The target was a Hyphomicrobiales protein annotated as signal recognition particle, possibly a single domain of it: MNKLVMIGMTFLLLGANAQAQDFEMMQLAQNLGDVLASEEPCGLTYDQDAIAAFIADKVPADDMGFNSDLSTMTMGASYMFANMSGSQKTAHCAQTERVAKSYGFIQ

The starting binder was a 121-residue nanobody (VHH): QVQLVESGGGLVQAGGSLRLSCAASGFPNSNLDGRWYRQAPGKEREWVAAIFVFVGKDYYADSVKGRFTISRDNAKNTVYLQMNSLKPEDTAVYYCNVHTGFLFLPGLNYWGQGTQVTVSA

Modelled complex:
């Protein structure tokens, strides 16, 4: 009795999360794009295998639009970085390093 | 100093419409993404809508899809939420949230103080 009810509730919860997943994937593309765009101008060097592993872990294999969205977000982040003051760039790069470490892209 | 000011809330009968505005100031540029959340008494804050400027995409919670439209006026640095066909269950305090997408600002999310929307039966 309880196992059958839990299975039914699990299916309903998965169906209810479809729009939240699309929003969350776009947020991921935005945040990742910012981190990737900041690599060169912040003087960082990311582990390429770690980036691939992060995407494989976070992005469903059937999300056919993610790489295009990521590319666009990365370009937008580069534009925003170029318009920062020197002090804003310094603060941004310090935070980018912390996030890149959290993502596993650098030690 | 970064500030977000929501406006446009009020009391409306079911089936009516309201347009919420979120004016952003103190940000380094005008290309900010916008998000709306709401919180009814005794409930957790829930996401309502988001607009992502650089990809030109907008997203909606299932409960408001087809009734609400998020939009942005880049020149005014203002995000809007057009709410049509309002229902009593839409009653909540609505919060504007701006996510910079850039990691240099502490607490990457900025929130307004909220605007009350009340939908009477």
């Amino acid at each position: 009795m309880n196992k059958l009810v839990m299975i039914g509730m699990t299916f309903l919860l998965l169906g209810a999360n479809a729009q939240a997943q699309d929003f969350e994937m776009m947020q991921l593309a935005q945040n990742l794009g910012d981190v990737l765009a900041s690599e060169e101008p912040c003087g960082l060097t990311y582990d390429q295998d770690a980036i691939a592993a992060f995407i494989a872990d976070k992005v469903p294999a059937d999300d056919m639009g993610f790489n295009s969205d990521l590319s666009t977000m990365t370009m937008g982040a580069s534009y925003m970085f170029a318009n920062m003051s020197g002090s804003q760039k310094t603060a941004h790069c310090a935070q980018t390093e912390r996030v890149a470490k959290s993502y596993g892209f650098i030690q | 100093q970064v500030q977000l000011v929501e406006s446009g809330g009020g009391l409306v009968q079911a089936g009516g419409s309201l347009r919420l505005s979120c004016a952003a100031s103190g940000f380094p540029n005008s290309n900010l993404d916008g998000r709306w959340y709401r919180q009814a008494p005794g409930k957790e804050r829930e996401w309502v809508a988001a607009i992502f400027v650089f990809v030109g995409k907008d997203y909606y919670a299932d409960s408001v899809k087809g009734r609400f439209t998020i939009s942005r006026d880049n020149a005014k640095n203002t995000v809007y939420l057009q709410m049509n066909s309002l229902k009593p269950e839409d009653t909540a305090v609505y919060y504007c949230n701006v996510h910079t997408g850039f990691l240099f600002l502490p607490g990457l999310n900025y929130w307004g103080q909220g605007t009350q929307v009340t939908v009477s039966a």

The site was helical. In the starting model, the nanobody's second complementarity-determining region (CDR2) covered a hydrophobic patch formed by target Phe23, Met26 and Met73, bordered by Gln30 and Asp69. CDR1 reached target Gln30 and Met80, and CDR3 lay against target Asp34 and Met80. Residues are numbered sequentially along each chain, without an antibody numbering scheme. All structures were computed, so every effect on binding described here is a prediction rather than a measurement.

## Variant 1: p.Arg35His

The CDR1 substitution p.Arg35His was predicted to impair binding. Arginine had rested on target Phe23 and hydrogen-bonded to Gln30. Histidine kept only the Phe23 contact, probably for lack of reach, and a new contact between binder Leu105 and target Gln95 did not compensate.

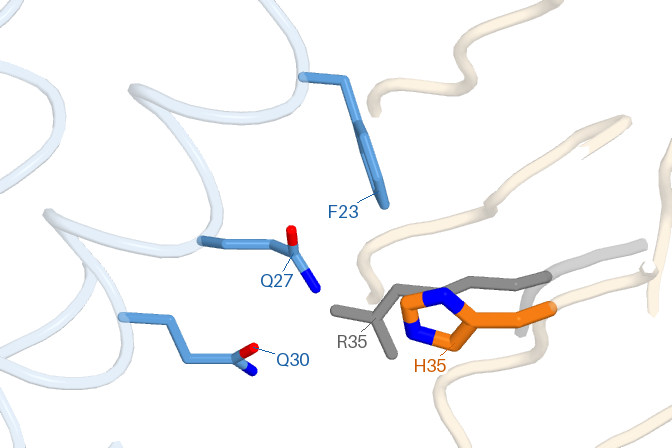
The p.Arg35His substitution, with the old side chain in gray, the new one in orange, and target Phe23, Gln27 and Gln30 in blue. The close-ups each come from a single predicted structure, whose polar contacts are dashed; only those that persist from model to model count as bonds in the text.

## Variant 2: p.Leu103Val

In CDR3, p.Leu103Val was predicted to be harmless but offered no advantage. Valine added a contact with target Val99 and preserved the hydrogen bond to Asp34, which came from the binder's backbone. The starting design remained the running best.

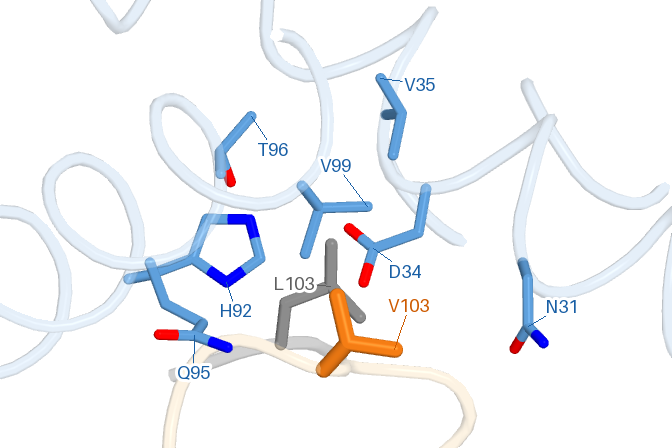
The p.Leu103Val substitution near target Asp34, Val35 and Val99.

## Variant 3: p.Leu103Arg

At the same position, p.Leu103Arg was about level by the score and was not adopted. The backbone bond to target Asp34 gave way to a hydrogen bond with Gln30, perhaps an even exchange.

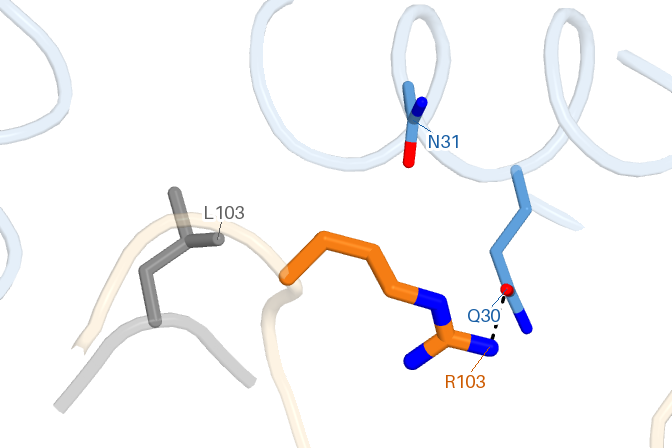
The p.Leu103Arg substitution beside target Gln30 and Asn31, with the old binder laid onto the new pose.

## Variant 4: p.Val55Tyr

The CDR2 substitution p.Val55Tyr brought a large predicted loss. Valine had fitted among target Met26, Asp69, Thr72 and Met73, whereas the variant could not be placed reliably. The space may have been too tight for an aromatic ring.

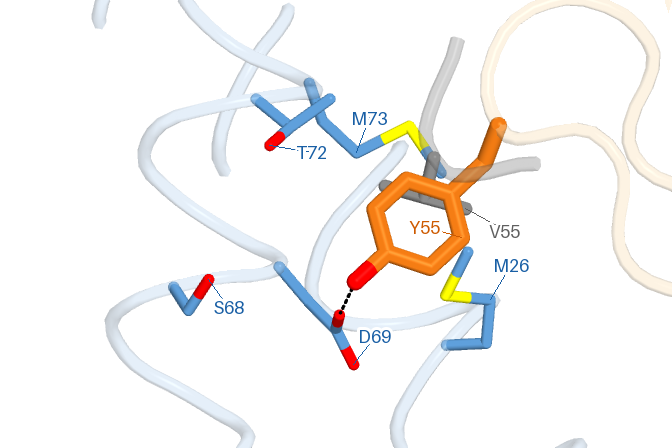
The p.Val55Tyr substitution among target Met26, Asp69, Thr72 and Met73.

## Variant 5: p.Phe52Leu

With p.Phe52Leu in CDR2, the modelled interface deteriorated sharply. Phenylalanine had spanned target Phe23, Met26, Gln27, Gln30 and Met73, and without it the binding arrangement was uncertain. Hydrophobicity alone was apparently insufficient at the centre of this patch.

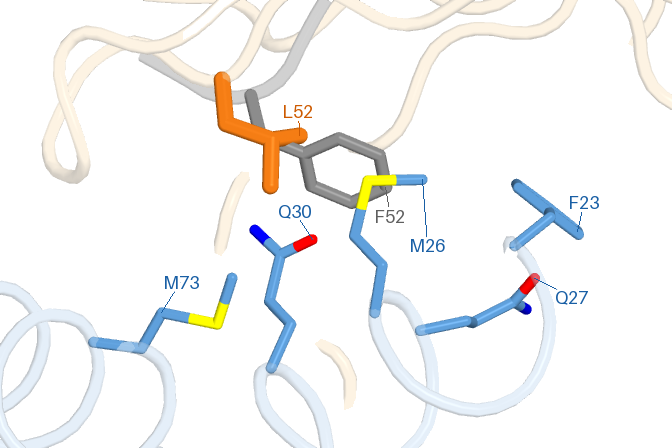
The p.Phe52Leu substitution facing target Phe23, Met26 and Met73.

## Variant 6: p.Phe52Met and p.Phe102Leu

Together, p.Phe52Met and p.Phe102Leu were predicted to be harmful. They removed the central CDR2 ring and a CDR3 ring that had touched target Asp34, Ala77, Met80 and Met84. No dependable pose emerged, and the loss could not be assigned to either substitution alone.

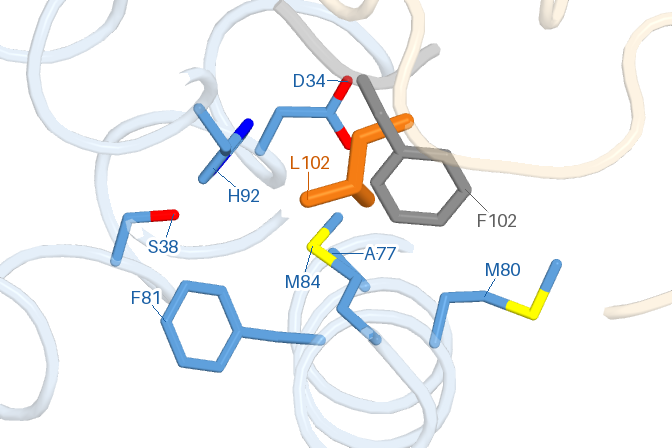
The p.Phe102Leu substitution near target Asp34, Ala77, Met80 and Met84.

## Variant 7: p.Asp33Val

The variant carrying p.Asp33Val in CDR1 was inferior by the score. Aspartate had hydrogen-bonded to target Gln30, which a valine side chain cannot do. This plausibly explained the loss, although the new complex was too uncertain to interpret.

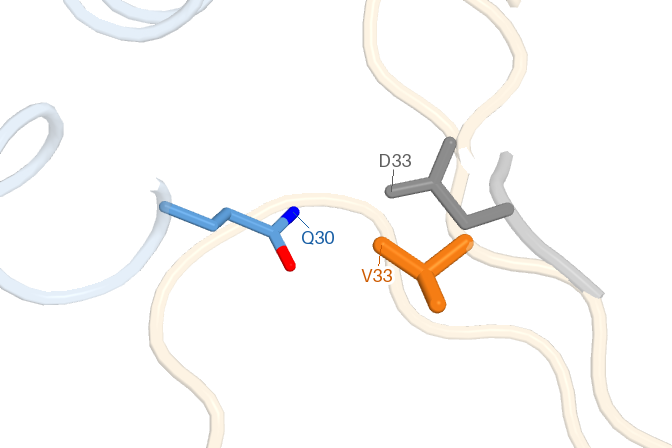
The p.Asp33Val substitution opposite target Gln30.

## Variant 8: p.Phe104Ile

Predicted binding was essentially unchanged by p.Phe104Ile, which was not carried forward. This CDR3 residue was peripheral in both models: phenylalanine grazed target His92 and Gln95, and isoleucine grazed Asp34 and Gln95. Binder Leu105 gained a contact with target Gln95 without evident benefit.

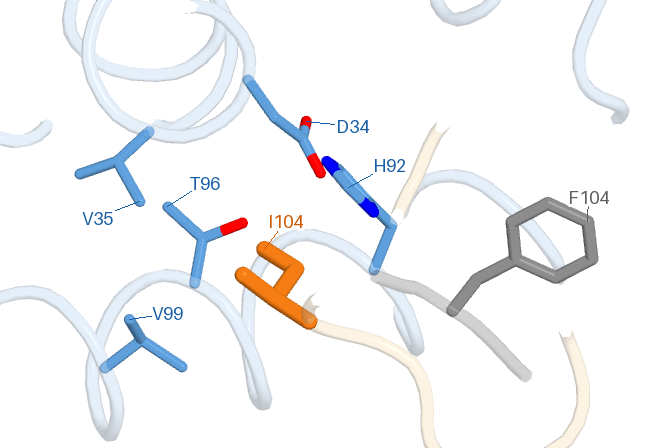
The p.Phe104Ile substitution near target Asp34, His92 and Val99, with the old binder laid onto the new pose.

## Variant 9: p.Lys57Phe

In CDR2, p.Lys57Phe was predicted to impair binding severely. Lysine had formed a salt bridge with target Asp69, and the variant had no trustworthy pose. Putting a bulky, uncharged ring opposite a carboxylate probably removed an important polar anchor.

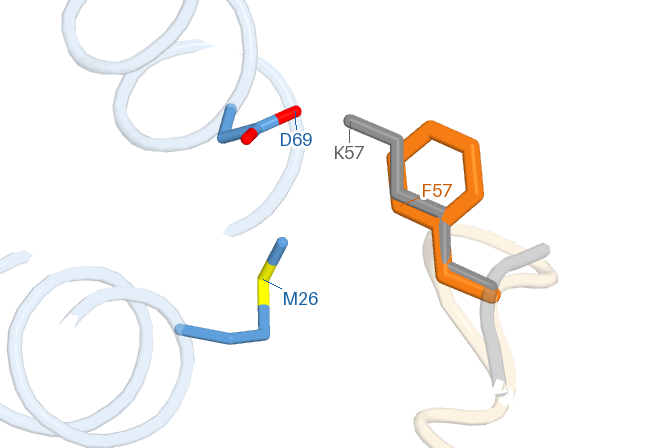
The p.Lys57Phe substitution beside target Met26 and Asp69, with the variant laid onto the earlier design's pose.

## Variant 10: p.Phe54Leu

With p.Phe54Leu in CDR2, the modelled interface improved, and this variant became the running best. Phenylalanine had lain against target Gly76 and Met80, while leucine met Thr72. In the framework, binder Trp47 gained a contact with target Ala20, and binder Tyr60 made a backbone hydrogen bond to target Gln19. The smaller side chain may have let the nanobody settle differently against the helices.

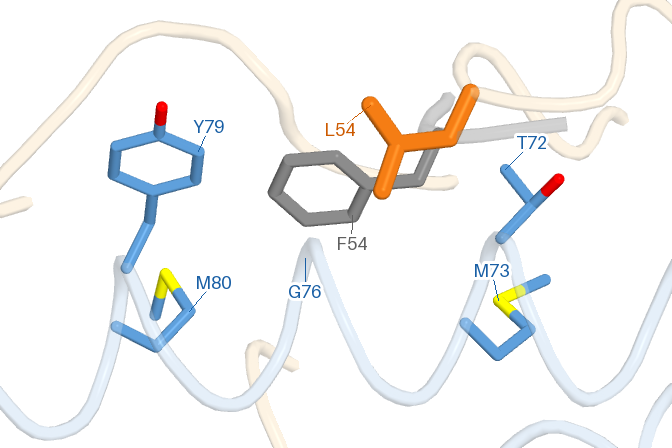
The p.Phe54Leu substitution alongside target Thr72, Gly76 and Met80.

## Variant 11: p.Phe52Ser

On this new background, p.Phe52Ser was far inferior by the score. A small polar side chain replaced the ring that had covered target Phe23, Met26, Gln30 and Met73, and the binder's position became uncertain. As with leucine, the result suggested a need for a broad aromatic surface.

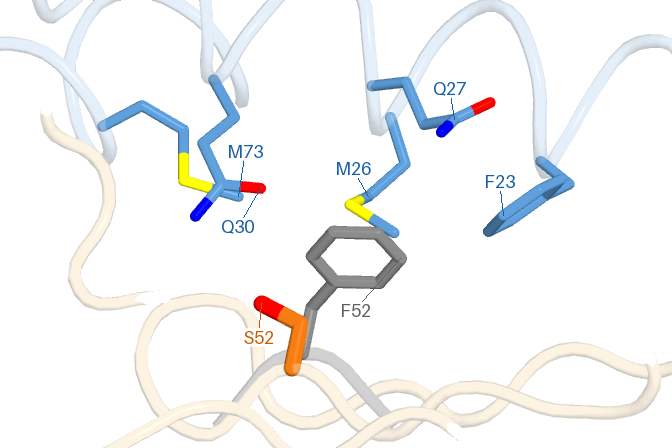
The p.Phe52Ser substitution facing target Phe23, Met26, Gln30 and Met73.

## Variant 12: p.Leu103Ser and p.Gly107Glu

The CDR3 pair p.Leu103Ser and p.Gly107Glu produced a large predicted gain, and both were carried forward. In the running best, Leu103 had come to rest against target Asn31. Serine instead hydrogen-bonded to that residue through both backbone and side chain, a closer chemical match for an amide. Position 107 had no stable target contact before or after.

Elsewhere, binder Phe52, Asp62 and Phe102 gained contacts with target Gln27, Ala16 and Asn31, respectively. Serine offered the more visible explanation, but neither substitution was tested alone.

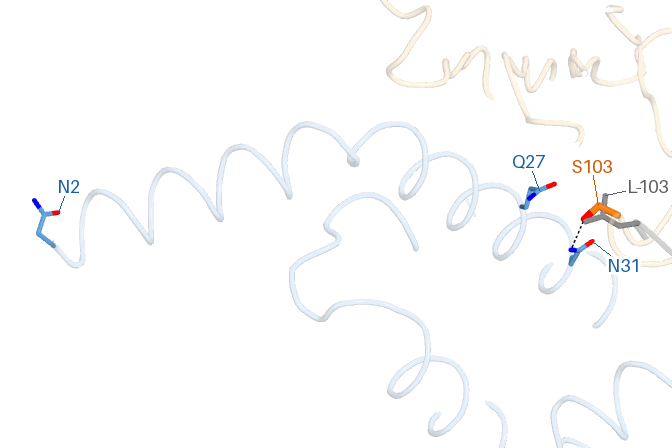
The p.Leu103Ser substitution near target Gln27 and Asn31.

## Variant 13: p.His99Ser

The CDR3 substitution p.His99Ser was predicted to be neutral and was not retained. Neither side chain engaged the target consistently. Binder Asp62 and Leu105 lost their respective contacts with target Ala16 and Gln95, apparently at little cost.

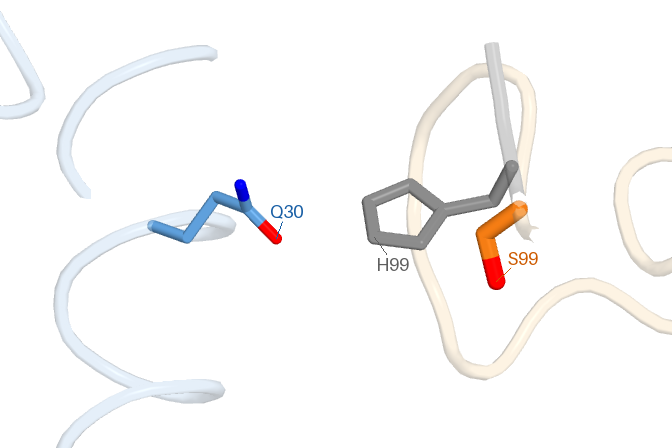
The p.His99Ser substitution near target Gln30.

## Variant 14: p.Tyr59Phe

Removing a CDR2 hydroxyl through p.Tyr59Phe was predicted to be harmless, leaving the running best in place. Both rings contacted target Asp22, Phe23 and Met26, suggesting that the ring mattered more than its hydroxyl. Loss of the backbone bond from binder Tyr60 to target Gln19 was tolerated.

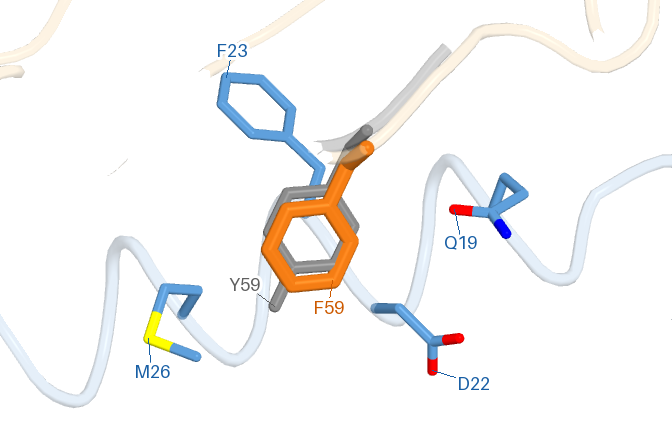
The p.Tyr59Phe substitution against target Asp22, Phe23 and Met26.

## Variant 15: p.Arg35Gly and p.Tyr59Leu

When p.Arg35Gly and p.Tyr59Leu were combined, the modelled interface deteriorated. Arg35 had touched target Phe23 and by then hydrogen-bonded to Gln27, but glycine did neither. Leu59 retained target Asp22 and Phe23 while losing Met26. Binder Trp47 also lost target Ala20, and binder Phe52 lost target Gln27 and Gln30. The smaller residues seemed to loosen the surrounding packing, although their separate effects were unresolved.

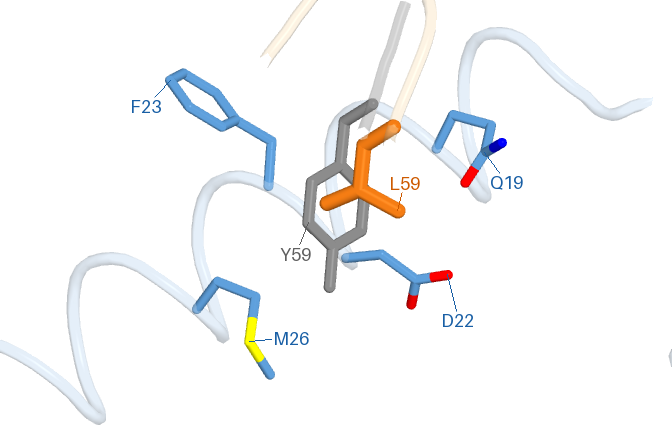
The p.Tyr59Leu substitution against target Asp22, Phe23 and Met26.

## Variant 16: p.His99Gln

Introducing p.His99Gln led to a predicted loss. Unlike histidine, glutamine hydrogen-bonded to target Gln30, while binder Asp62 parted from target Ala16. That same separation had been tolerated with serine, so the contacts did not explain the result.

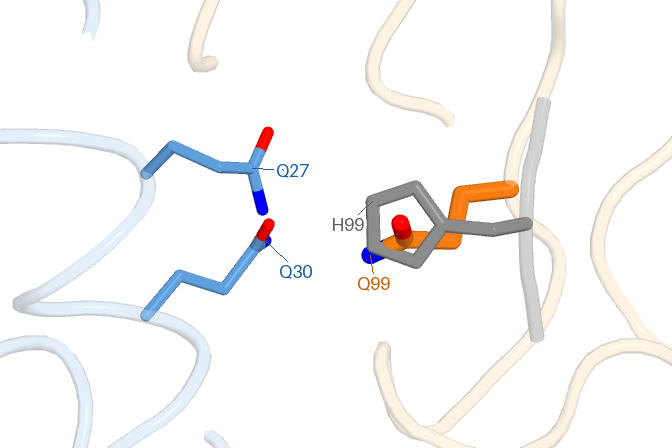
The p.His99Gln substitution near target Gln27 and Gln30.

## Variant 17: p.Phe104Val

In CDR3, p.Phe104Val was predicted to improve binding and was retained. Phe104, once peripheral, had by then come to lie against target Asn31 and Val99. Valine preserved both contacts, and binder Leu105 also reached target Val99. The compact side chain may have made room for its neighbour. The neutral isoleucine result came from an earlier background with different loop contacts and was not directly comparable.

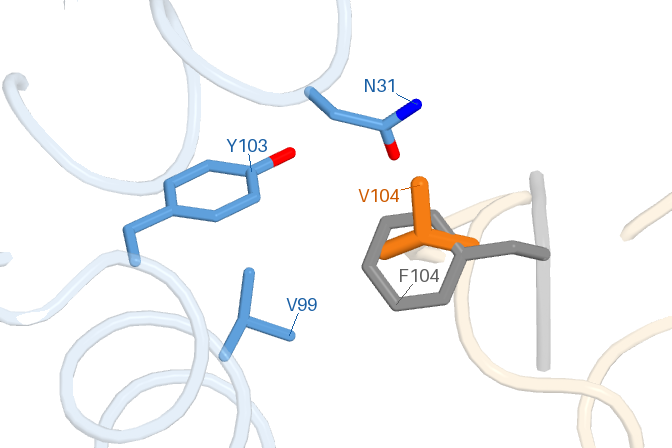
The p.Phe104Val substitution beside target Asn31, Val99 and Tyr103.

## The resulting design and the target's preferences

Variant 17 was the best design overall: QVQLVESGGGLVQAGGSLRLSCAASGFPNSNLDGRWYRQAPGKEREWVAAIFVLVGKDYYADSVKGRFTISRDNAKNTVYLQMNSLKPEDTAVYYCNVHTGFSVLPELNYWGQGTQVTVSA

It carried p.Phe54Leu, p.Leu103Ser, p.Phe104Val and p.Gly107Glu, and was far superior to the start by the score, with a confidently modelled interface. Binder Phe102 had left target Met80 and Met84 for a surface including Val35, His92, Thr96 and Val99. Binder Glu107, initially without a partner, formed a salt bridge with target Arg98.

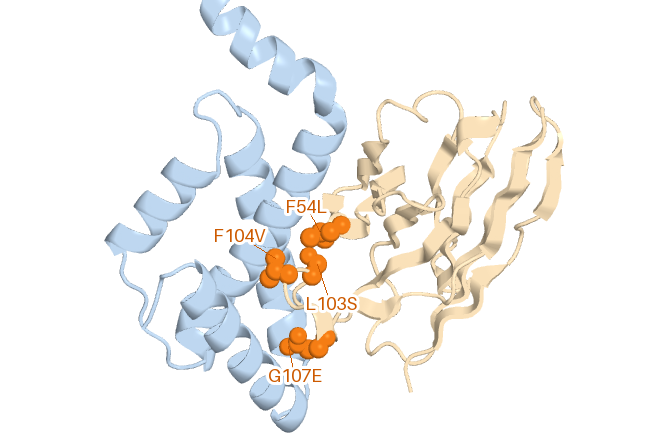
The final complex, with the target in pale blue, the binder in pale orange and the side chains that differ from the start as orange spheres.

The predictions favored an aromatic core over the target's Phe23, Met26 and Met73 patch, supplied by binder Phe52 and either tyrosine or phenylalanine at position 59, with aliphatic Leu54 and Val55 alongside. Around it, they favored keeping binder Asp33 opposite target Gln30, binder Lys57 opposite target Asp69, and the long binder Arg35 against target Phe23. In CDR3, the preferred combination placed Ser103 at target Asn31, Phe102, Val104 and Leu105 around target Val99, and Glu107 near target Arg98, although the serine and glutamate were only assessed together.

The models argued against replacing the binder's ring at position 52, introducing a bulky ring at 55, removing the polar partners at 33, 35 or 57, or placing glutamine at 99.